A valine in a strand of dephospho-CoA kinase offers a binder both a nonpolar side chain and a backbone free for hydrogen bonding. Beside it on this target lie a short loop and helices bearing acidic residues and a lysine.

Target sequence: MIVGITGTLGAGKGTVAEYLTKKHSFIYLSVRNFIAGEILKRGLAVNRDTMTQVANDLRAIHGPNYLVEELLKQAKLHPKNNIVIESIRSVGEERYLKSQDTALWAVDADINTRYKRIVGRASETDAVSFEKFRADEEREMKSDDPNKQNLRAVIDMADVVFTNNGTREELFAEVEEALKKLEK

Starting nanobody sequence: QVQLVESGGGLVQAGGSLRLSCAASGRTVSSYTMGWFRRAPGKEREFVATIRRGSTTTFYTDSVKGRFTISRDHAKNTVSLQMNSLRPEDTAVYYCAAAELRILVPGSWAYDYWGQGTRVTVSA

Predicted complex (target, then binder):
């Protein structure tokens, strides 16, 4: 099976993706890693500026869904493996994946819980106030353009939403139940 | 363990309206994704509508979109299906269902608990 992972910041998307990879032998594909590979092919250093520049360039040349289209091509090279694709962030990307019979899973948690997790893991240069965190997330969630990031709409369209307010064991139990239901 | 009981079925003329209700006991409806399914005579059970646990996000099968509305009432601990502009093709036994996962899929396999159903007959 091929599963796209989306979710709110600090909710545990990476935790779910890692669980699928390590416990269930999913192959992990990410938009970030694809872009990093392209940066290196161009002989550039991988940093925030080159990540943005190369991502925008690829979308401008090949179309807004290019990165997800390429990851899905890579996934289809492994027909006997389960695949997890991380960083689905736009309605256009979600519609493309659903047109290809790809499941979409979302990870969410209460905004206060997510904020505590982010500040507990943040580097000193990335510390933000709760007010800024909330304002930044609301901006990301309000785009009407299907090719822009619209996280709320993407989460609303997800086939299943995992709620990571408690322990990792509780989260993984929900993931296991979703796997059982989809494989049957 | 939640127990589900449907009500509000009956006979109605085409173009009419009915409101189905699903009463939950043992647990609150807010703890579940709630759905409605239907089974027409001689046919398989099919998805009608769902409302996801923890949100107001809804999903409808195409044939009822714009005519049917699913909603929760936390005070009464019920889920309702408002059915407008009814057609003879809507004739079926309607089932309430609950799922522990926050799902938004049209499949009955995703639902853990089921009511016994309420009959709706739409006459031409």
């Amino acid at each position: 099976m091929i599963v796209g992972i989306t979710g709110t910041l600090g909710a545990g998307k990476g935790t779910v993706a890692e669980y699928l990879t390590k416990k269930h032998s999913f192959i992990y594909l990410s938009v970030r890693n694809f872009i990093a590979g392209e940066i290196l092919k161009r002989g550039l250093a991988v940093n925030r500026d080159t990540m943005t520049q190369v991502a925008n360039d690829l979308r401008a040349i090949h179309g807004p869904n290019y990165l997800v289209e390429e990851l899905l091509k890579q996934a289809k090279l492994h027909p006997k493996n389960n695949i997890v694709i991380e960083s689905i962030r736009s309605v256009g990307e979600e519609r493309y994946l659903k047109s290809q019979d790809t499941a979409l899973w979302a990870v969410d948690a209460d905004i206060n819980t997510r904020y505590k997790r982010i500040v507990g893991r943040a580097s000193e240069t990335d510390a933000v106030s709760f007010e800024k965190f909330r304002a930044d997330e609301e901006r990301e969630m309000k785009s009407d353009d299907p090719n822009k990031q619209n996280l709320r709409a993407v989460i609303d369209m997800a086939d299943v939403v995992f709620t990571n307010n408690g322990t990792r064991e509780e989260l993984f139990a929900e993931v296991e139940e979703a796997l059982k239901k989809l494989e049957k | 363990q939640v127990q589900l009981v449907e009500s509000g079925g009956g006979l109605v003329q085409a173009g009419g309206s009915l409101r189905l209700s699903c009463a939950a006991s043992g647990r609150t409806v807010s703890s579940y994704t709630m759905g409605w399914f239907r089974r027409a005579p001689g046919k398989e059970r099919e998805f009608v509508a769902t409302i996801r646990r923890g949100s107001t996000t809804t999903f409808y099968t195409d044939s009822v979109k714009g005519r049917f509305t699913i909603s929760r009432d936390h005070a009464k601990n019920t889920v309702s299906l408002q059915m407008n502009s009814l057609r003879p093709e809507d004739t079926a036994v309607y089932y309430c269902a609950a799922a522990e996962l926050r799902i938004l899929v049209p499949g009955s396999w995703a639902y853990d608990y089921w009511g016994q159903g309420t009959r709706v007959t739409v006459s031409a």

That valine is target V161. Numbering runs sequentially along each chain, without an antibody scheme. All structures and binding effects here are computed estimates that only experiments could confirm. Each round makes one mutation in the template, the best nanobody so far.

Binder R52, in CDR2, hydrogen bonds to the backbone of target I155 and A158 and rests against V161. Does R to Y at position 52 improve, impair or maintain binding?

Prediction: It likely impairs binding severely. No reliable bound arrangement emerges, but tyrosine presumably cannot reproduce arginine's spread of hydrogen bond donors.

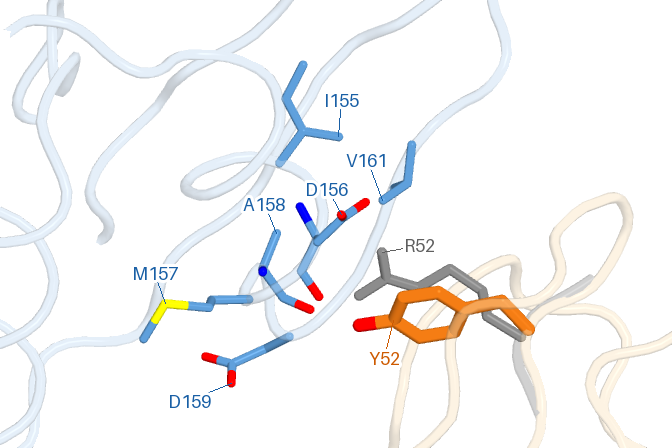
R to Y at position 52, overlaid on the template's pose, with the old side chain gray, the new one orange and target residues, including I155, A158 and V161, blue. Only one of the repeated predictions is pictured each time, with dashes for its possible hydrogen bonds; the description keeps to bonds found in a majority of the models.

Binder L101, in CDR3, lies against E174, E177 and A178 on a target helix. With L to H at position 101, does the nanobody gain or lose affinity?

Prediction: It is expected to lose a great deal. Its placement becomes uncertain, perhaps because a polar ring fits poorly against the alanine and the glutamates' carbon stems.

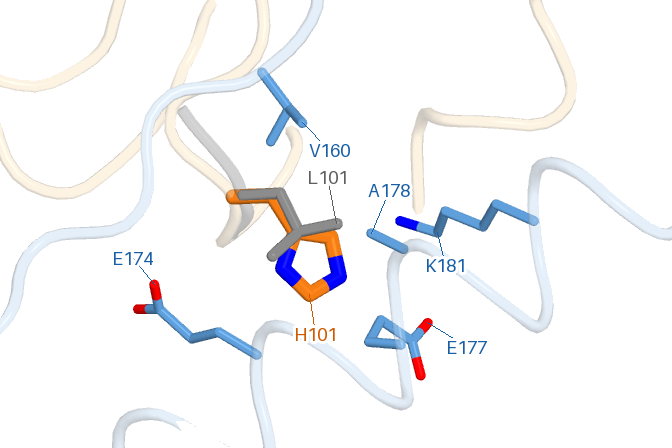
L to H at position 101, overlaid near target E174, E177 and A178.

Is L to N at position 101, replacing the same helix-facing leucine, likely to strengthen binding?

Prediction: No, it probably weakens it greatly. The variant has no dependable fit. Asparagine is close to leucine in size, which suggests that nonpolar character matters here.

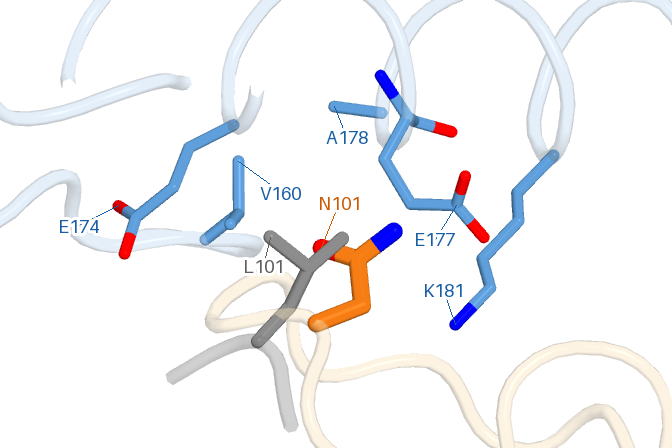
L to N at position 101, overlaid near target E174, E177 and A178.

Binder R102 lies against target V161, pairs backbone to backbone with it and hydrogen bonds to T163. Does R to K at position 102 impair binding?

Prediction: Yes, modelled binding is impaired, and the new contacts are uncertain. Lysine keeps the charge, so arginine's reach or its flat, hydrogen bonding tip probably matters.

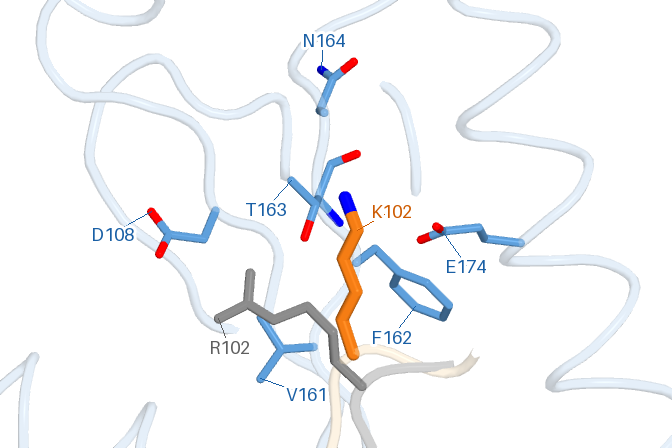
R to K at position 102, overlaid near target V161, T163 and E174.

Binder T57, in CDR2, sits against target D156. Would T to D at position 57 be a gain or a loss for binding?

Prediction: A likely loss. The complex cannot be modelled with confidence, though repulsion between neighbouring aspartates is a plausible cause.

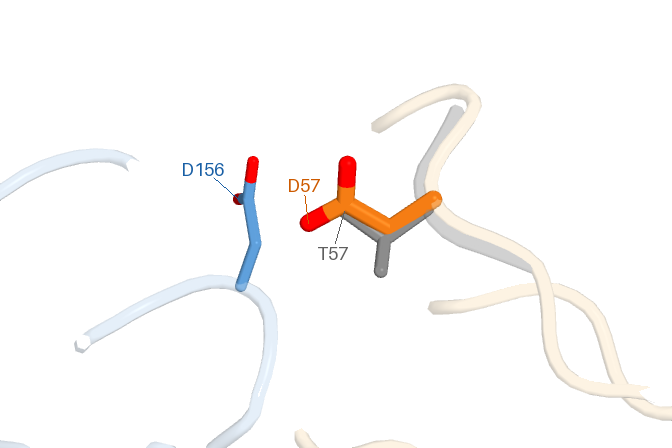
T to D at position 57, overlaid near target D156.

Does T to I at position 57, at that same contact with target D156, improve, impair or maintain binding?

Prediction: It likely improves binding, and I57 enters the template. Isoleucine still leans on D156, probably covering it with more nonpolar surface. The gain comes even though this model loses the salt bridge from binder R53 to target E174 and the backbone hydrogen bond from binder A110 to target K181.

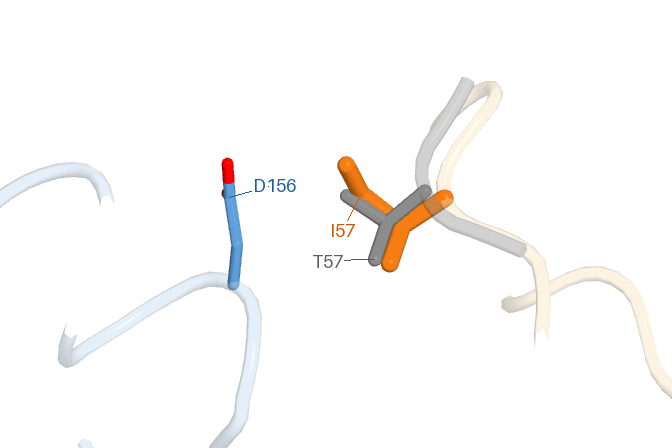
T to I at position 57, beside target D156.

Binder E100, in CDR3, makes no lasting contact with the target. With E to R at position 100, does the nanobody gain or lose affinity?

Prediction: It gains computed affinity, and R100 joins I57 in the template. The arginine forms a salt bridge with target E177. It also comes near the positive target K181, but pairing with this largely acidic helix appears to outweigh the repulsion.

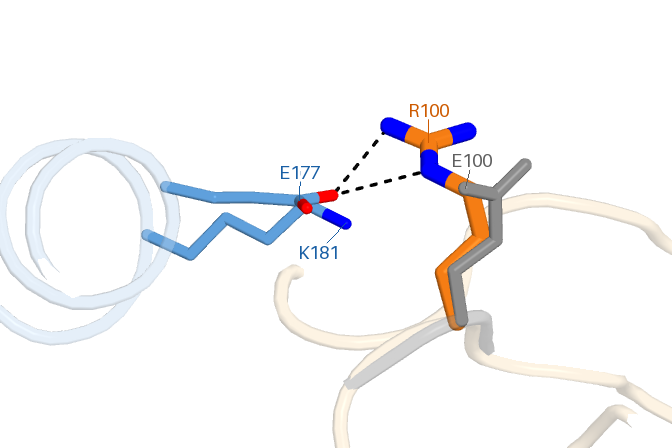
E to R at position 100, with target E177 and K181.

In this template, binder V105 nestles against target D159 and L182. Is V to A at position 105 likely to strengthen binding?

Prediction: No, it probably weakens it. Alanine only grazes D159 and no longer reaches L182. Target K181 picks up packing from binder L101 and a backbone hydrogen bond from binder A110, apparently too little to make up for valine's lost bulk.

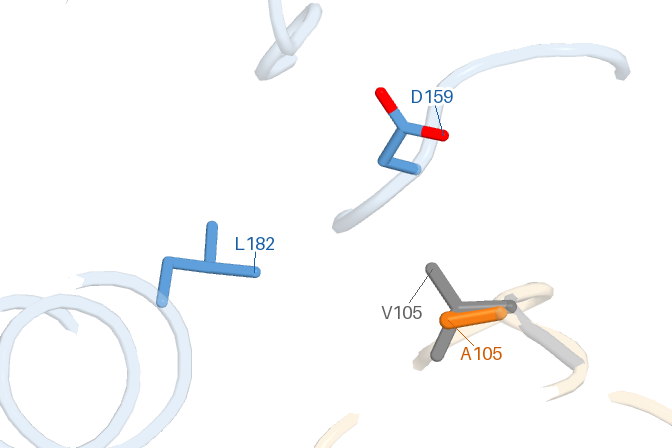
V to A at position 105, with target D159 and L182.

Binder R52 now hydrogen bonds to the backbone of target I155, D156 and A158, still touching V161. Would R to L at position 52 be a gain or a loss?

Prediction: A large loss of expected affinity, with no settled binding geometry. Leucine might touch a valine, but its side chain donates no hydrogen bonds, which is probably the deciding lack.

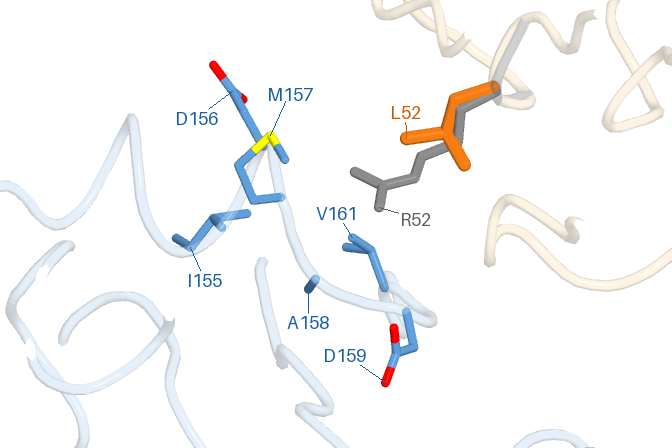
R to L at position 52, overlaid near target I155, D156, A158 and V161.

In the current template, binder R53 again forms its salt bridge with target E174. Does R to N at position 53 improve, impair or maintain binding?

Prediction: It likely impairs binding sharply, leaving the nanobody's position in doubt. Short, neutral asparagine presumably cannot replace arginine's attraction to the acidic helix.

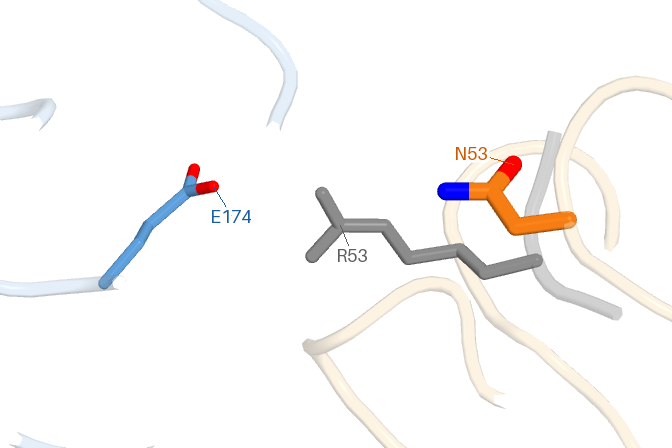
R to N at position 53, with target E174.

Binder R102 still holds target V161 and T163. With R to F at position 102, does the nanobody gain or lose affinity?

Prediction: Computed affinity falls steeply, and no trustworthy complex results. Phenylalanine could in principle keep the backbone pairing, so the trouble probably lies in its rigid ring and missing polar tip.

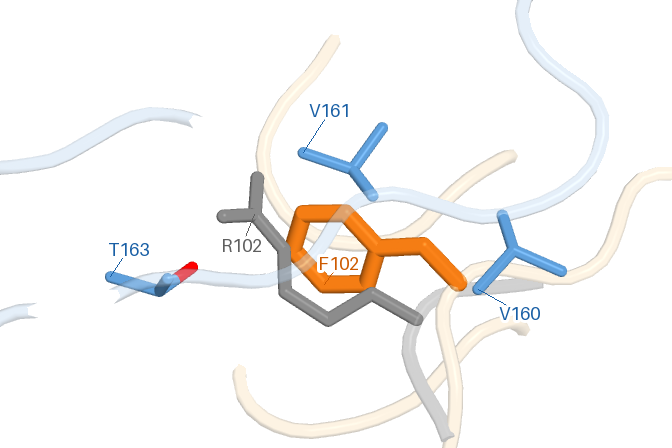
R to F at position 102, with target V160, V161 and T163.

Binder I57 rests on target D156. Is I to S at position 57 likely to strengthen binding?

Prediction: No, it probably weakens it. Serine hardly reaches D156. Together with the threonine and aspartate variants, this suggests that the position rewards nonpolar bulk even beside a charged residue.

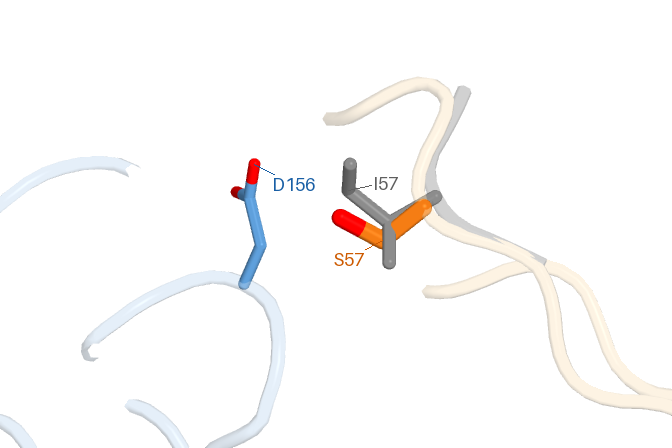
I to S at position 57, beside target D156.

Does R to D at position 52, replacing the arginine bonded to the backbone of target I155, D156 and A158, impair binding?

Prediction: Yes, modelled binding is badly impaired. The contacts cannot be assigned, but aspartate would likely face carbonyl oxygens and nearby target acids with a negative charge and no hydrogen to donate.

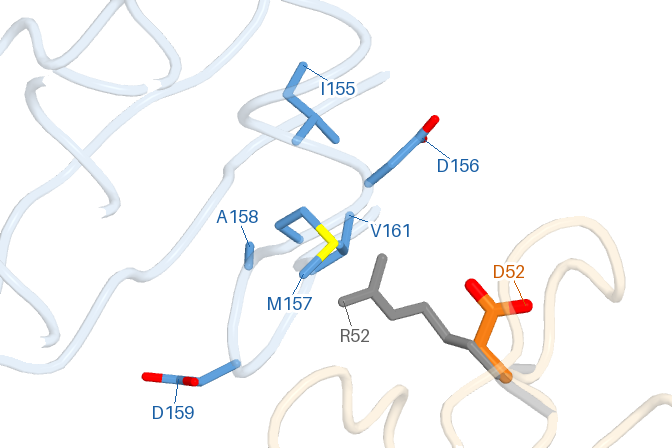
R to D at position 52, overlaid near target I155, D156, A158 and D159.

Binder R53 pairs with target E174. Would R to E at position 53 be a gain or a loss for binding?

Prediction: A heavy predicted loss, with no clear docking arrangement. Reversing the charge probably turns attraction into repulsion, although the asparagine result suggests that losing arginine is costly enough by itself.

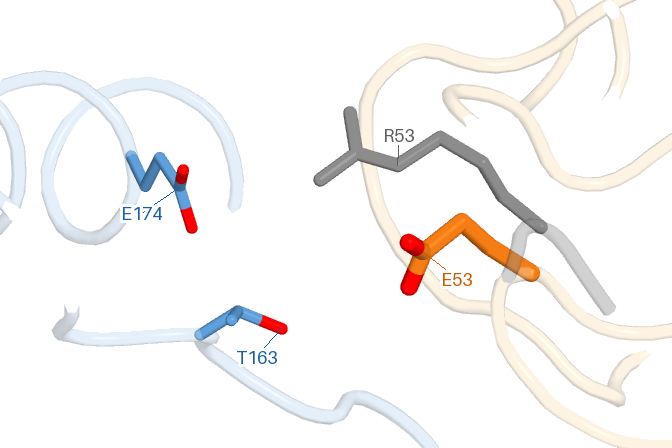
R to E at position 53, with target T163 and E174.

Binder R52 spans target V161 and the backbone of I155, D156 and A158. Does R to H at position 52 improve, impair or maintain binding?

Prediction: It likely impairs binding greatly, and the variant cannot be placed reliably. Histidine can donate hydrogen bonds, but it is shorter and mostly neutral, so it probably cannot bridge those carbonyls.

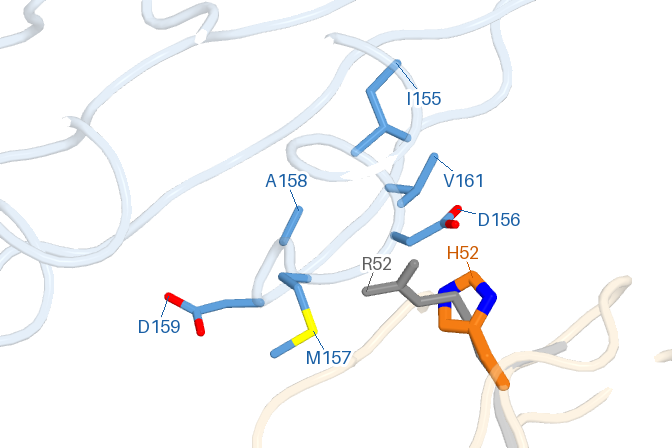
R to H at position 52, overlaid near target I155, D156, A158 and V161.

Binder L104 shares a backbone-to-backbone hydrogen bond with target D159. With L to M at position 104, does the nanobody gain or lose affinity?

Prediction: It is expected to lose affinity. The backbone bond survives, and binder R52 even adds packing against target D156, so the contacts do not explain the decline.

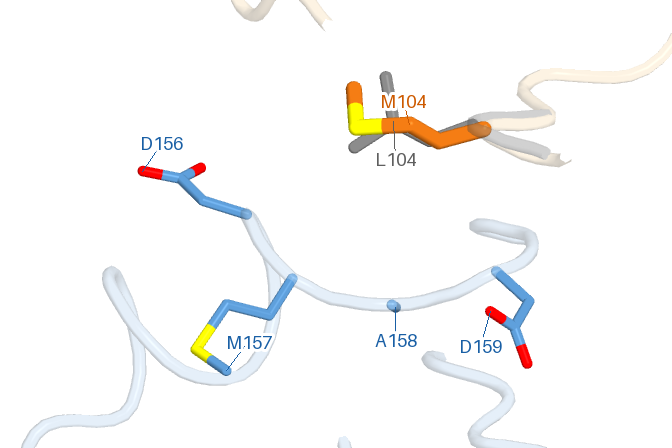
L to M at position 104, with target D156, M157, A158 and D159.

Binder A110 only brushes target K181 and L182. Is A to W at position 110 likely to strengthen binding?

Prediction: Yes, likely by a wide margin, and W110 enters the template. Tryptophan settles against target V160, A178, K181 and L182, while binder R102 gains a salt bridge with target E174. The broad ring probably fills a mostly nonpolar hollow between strand and helix that alanine leaves open.

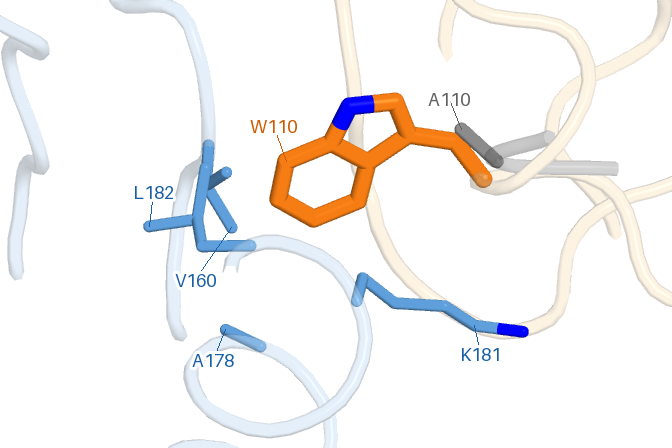
A to W at position 110, with target V160, A178, K181 and L182.

The best design overall carries T to I at position 57, E to R at position 100 and A to W at position 110. Its predicted binding is far better than that of the starting nanobody, and its interface is modelled with confidence.

Final sequence: QVQLVESGGGLVQAGGSLRLSCAASGRTVSSYTMGWFRRAPGKEREFVATIRRGSTITFYTDSVKGRFTISRDHAKNTVSLQMNSLRPEDTAVYYCAAARLRILVPGSWWYDYWGQGTRVTVSA

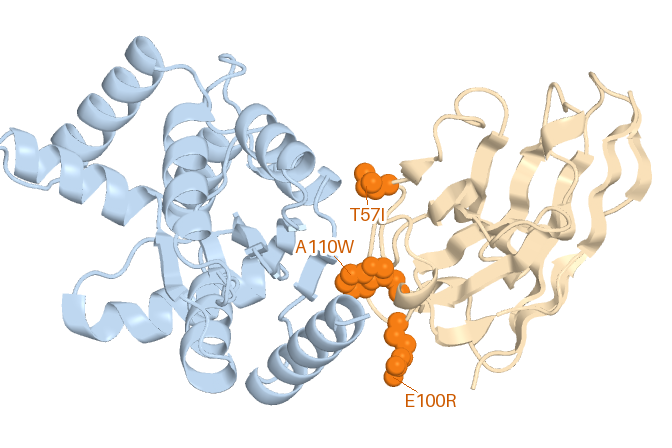
The whole final complex, with the target pale blue, the binder pale orange and the side chains that differ from the start as orange spheres.

What does this target want from a binder? The predictions favor a CDR3 that pairs its backbone with target V161 and D159, through binder R102 and L104, and surrounds that pairing with nonpolar side chains. Binder L101 covers the helix at A178, I103 meets V160, V105 lies against D159, and a large aromatic at position 110 reaches both strand and helix. In CDR2, isoleucine is the best residue tried at position 57, against target D156.

They also favor arginine at binder position 52 for the target's backbone carbonyls, at 100 for E177, and at 102 for T163 and E174. Arginine is preferred at 53 too, although its salt bridge comes and goes and is absent from the final model. They argue against replacing R52, R53 or R102, putting polar residues at 101, using small or acidic ones at 57, trimming V105, or exchanging L104 for methionine.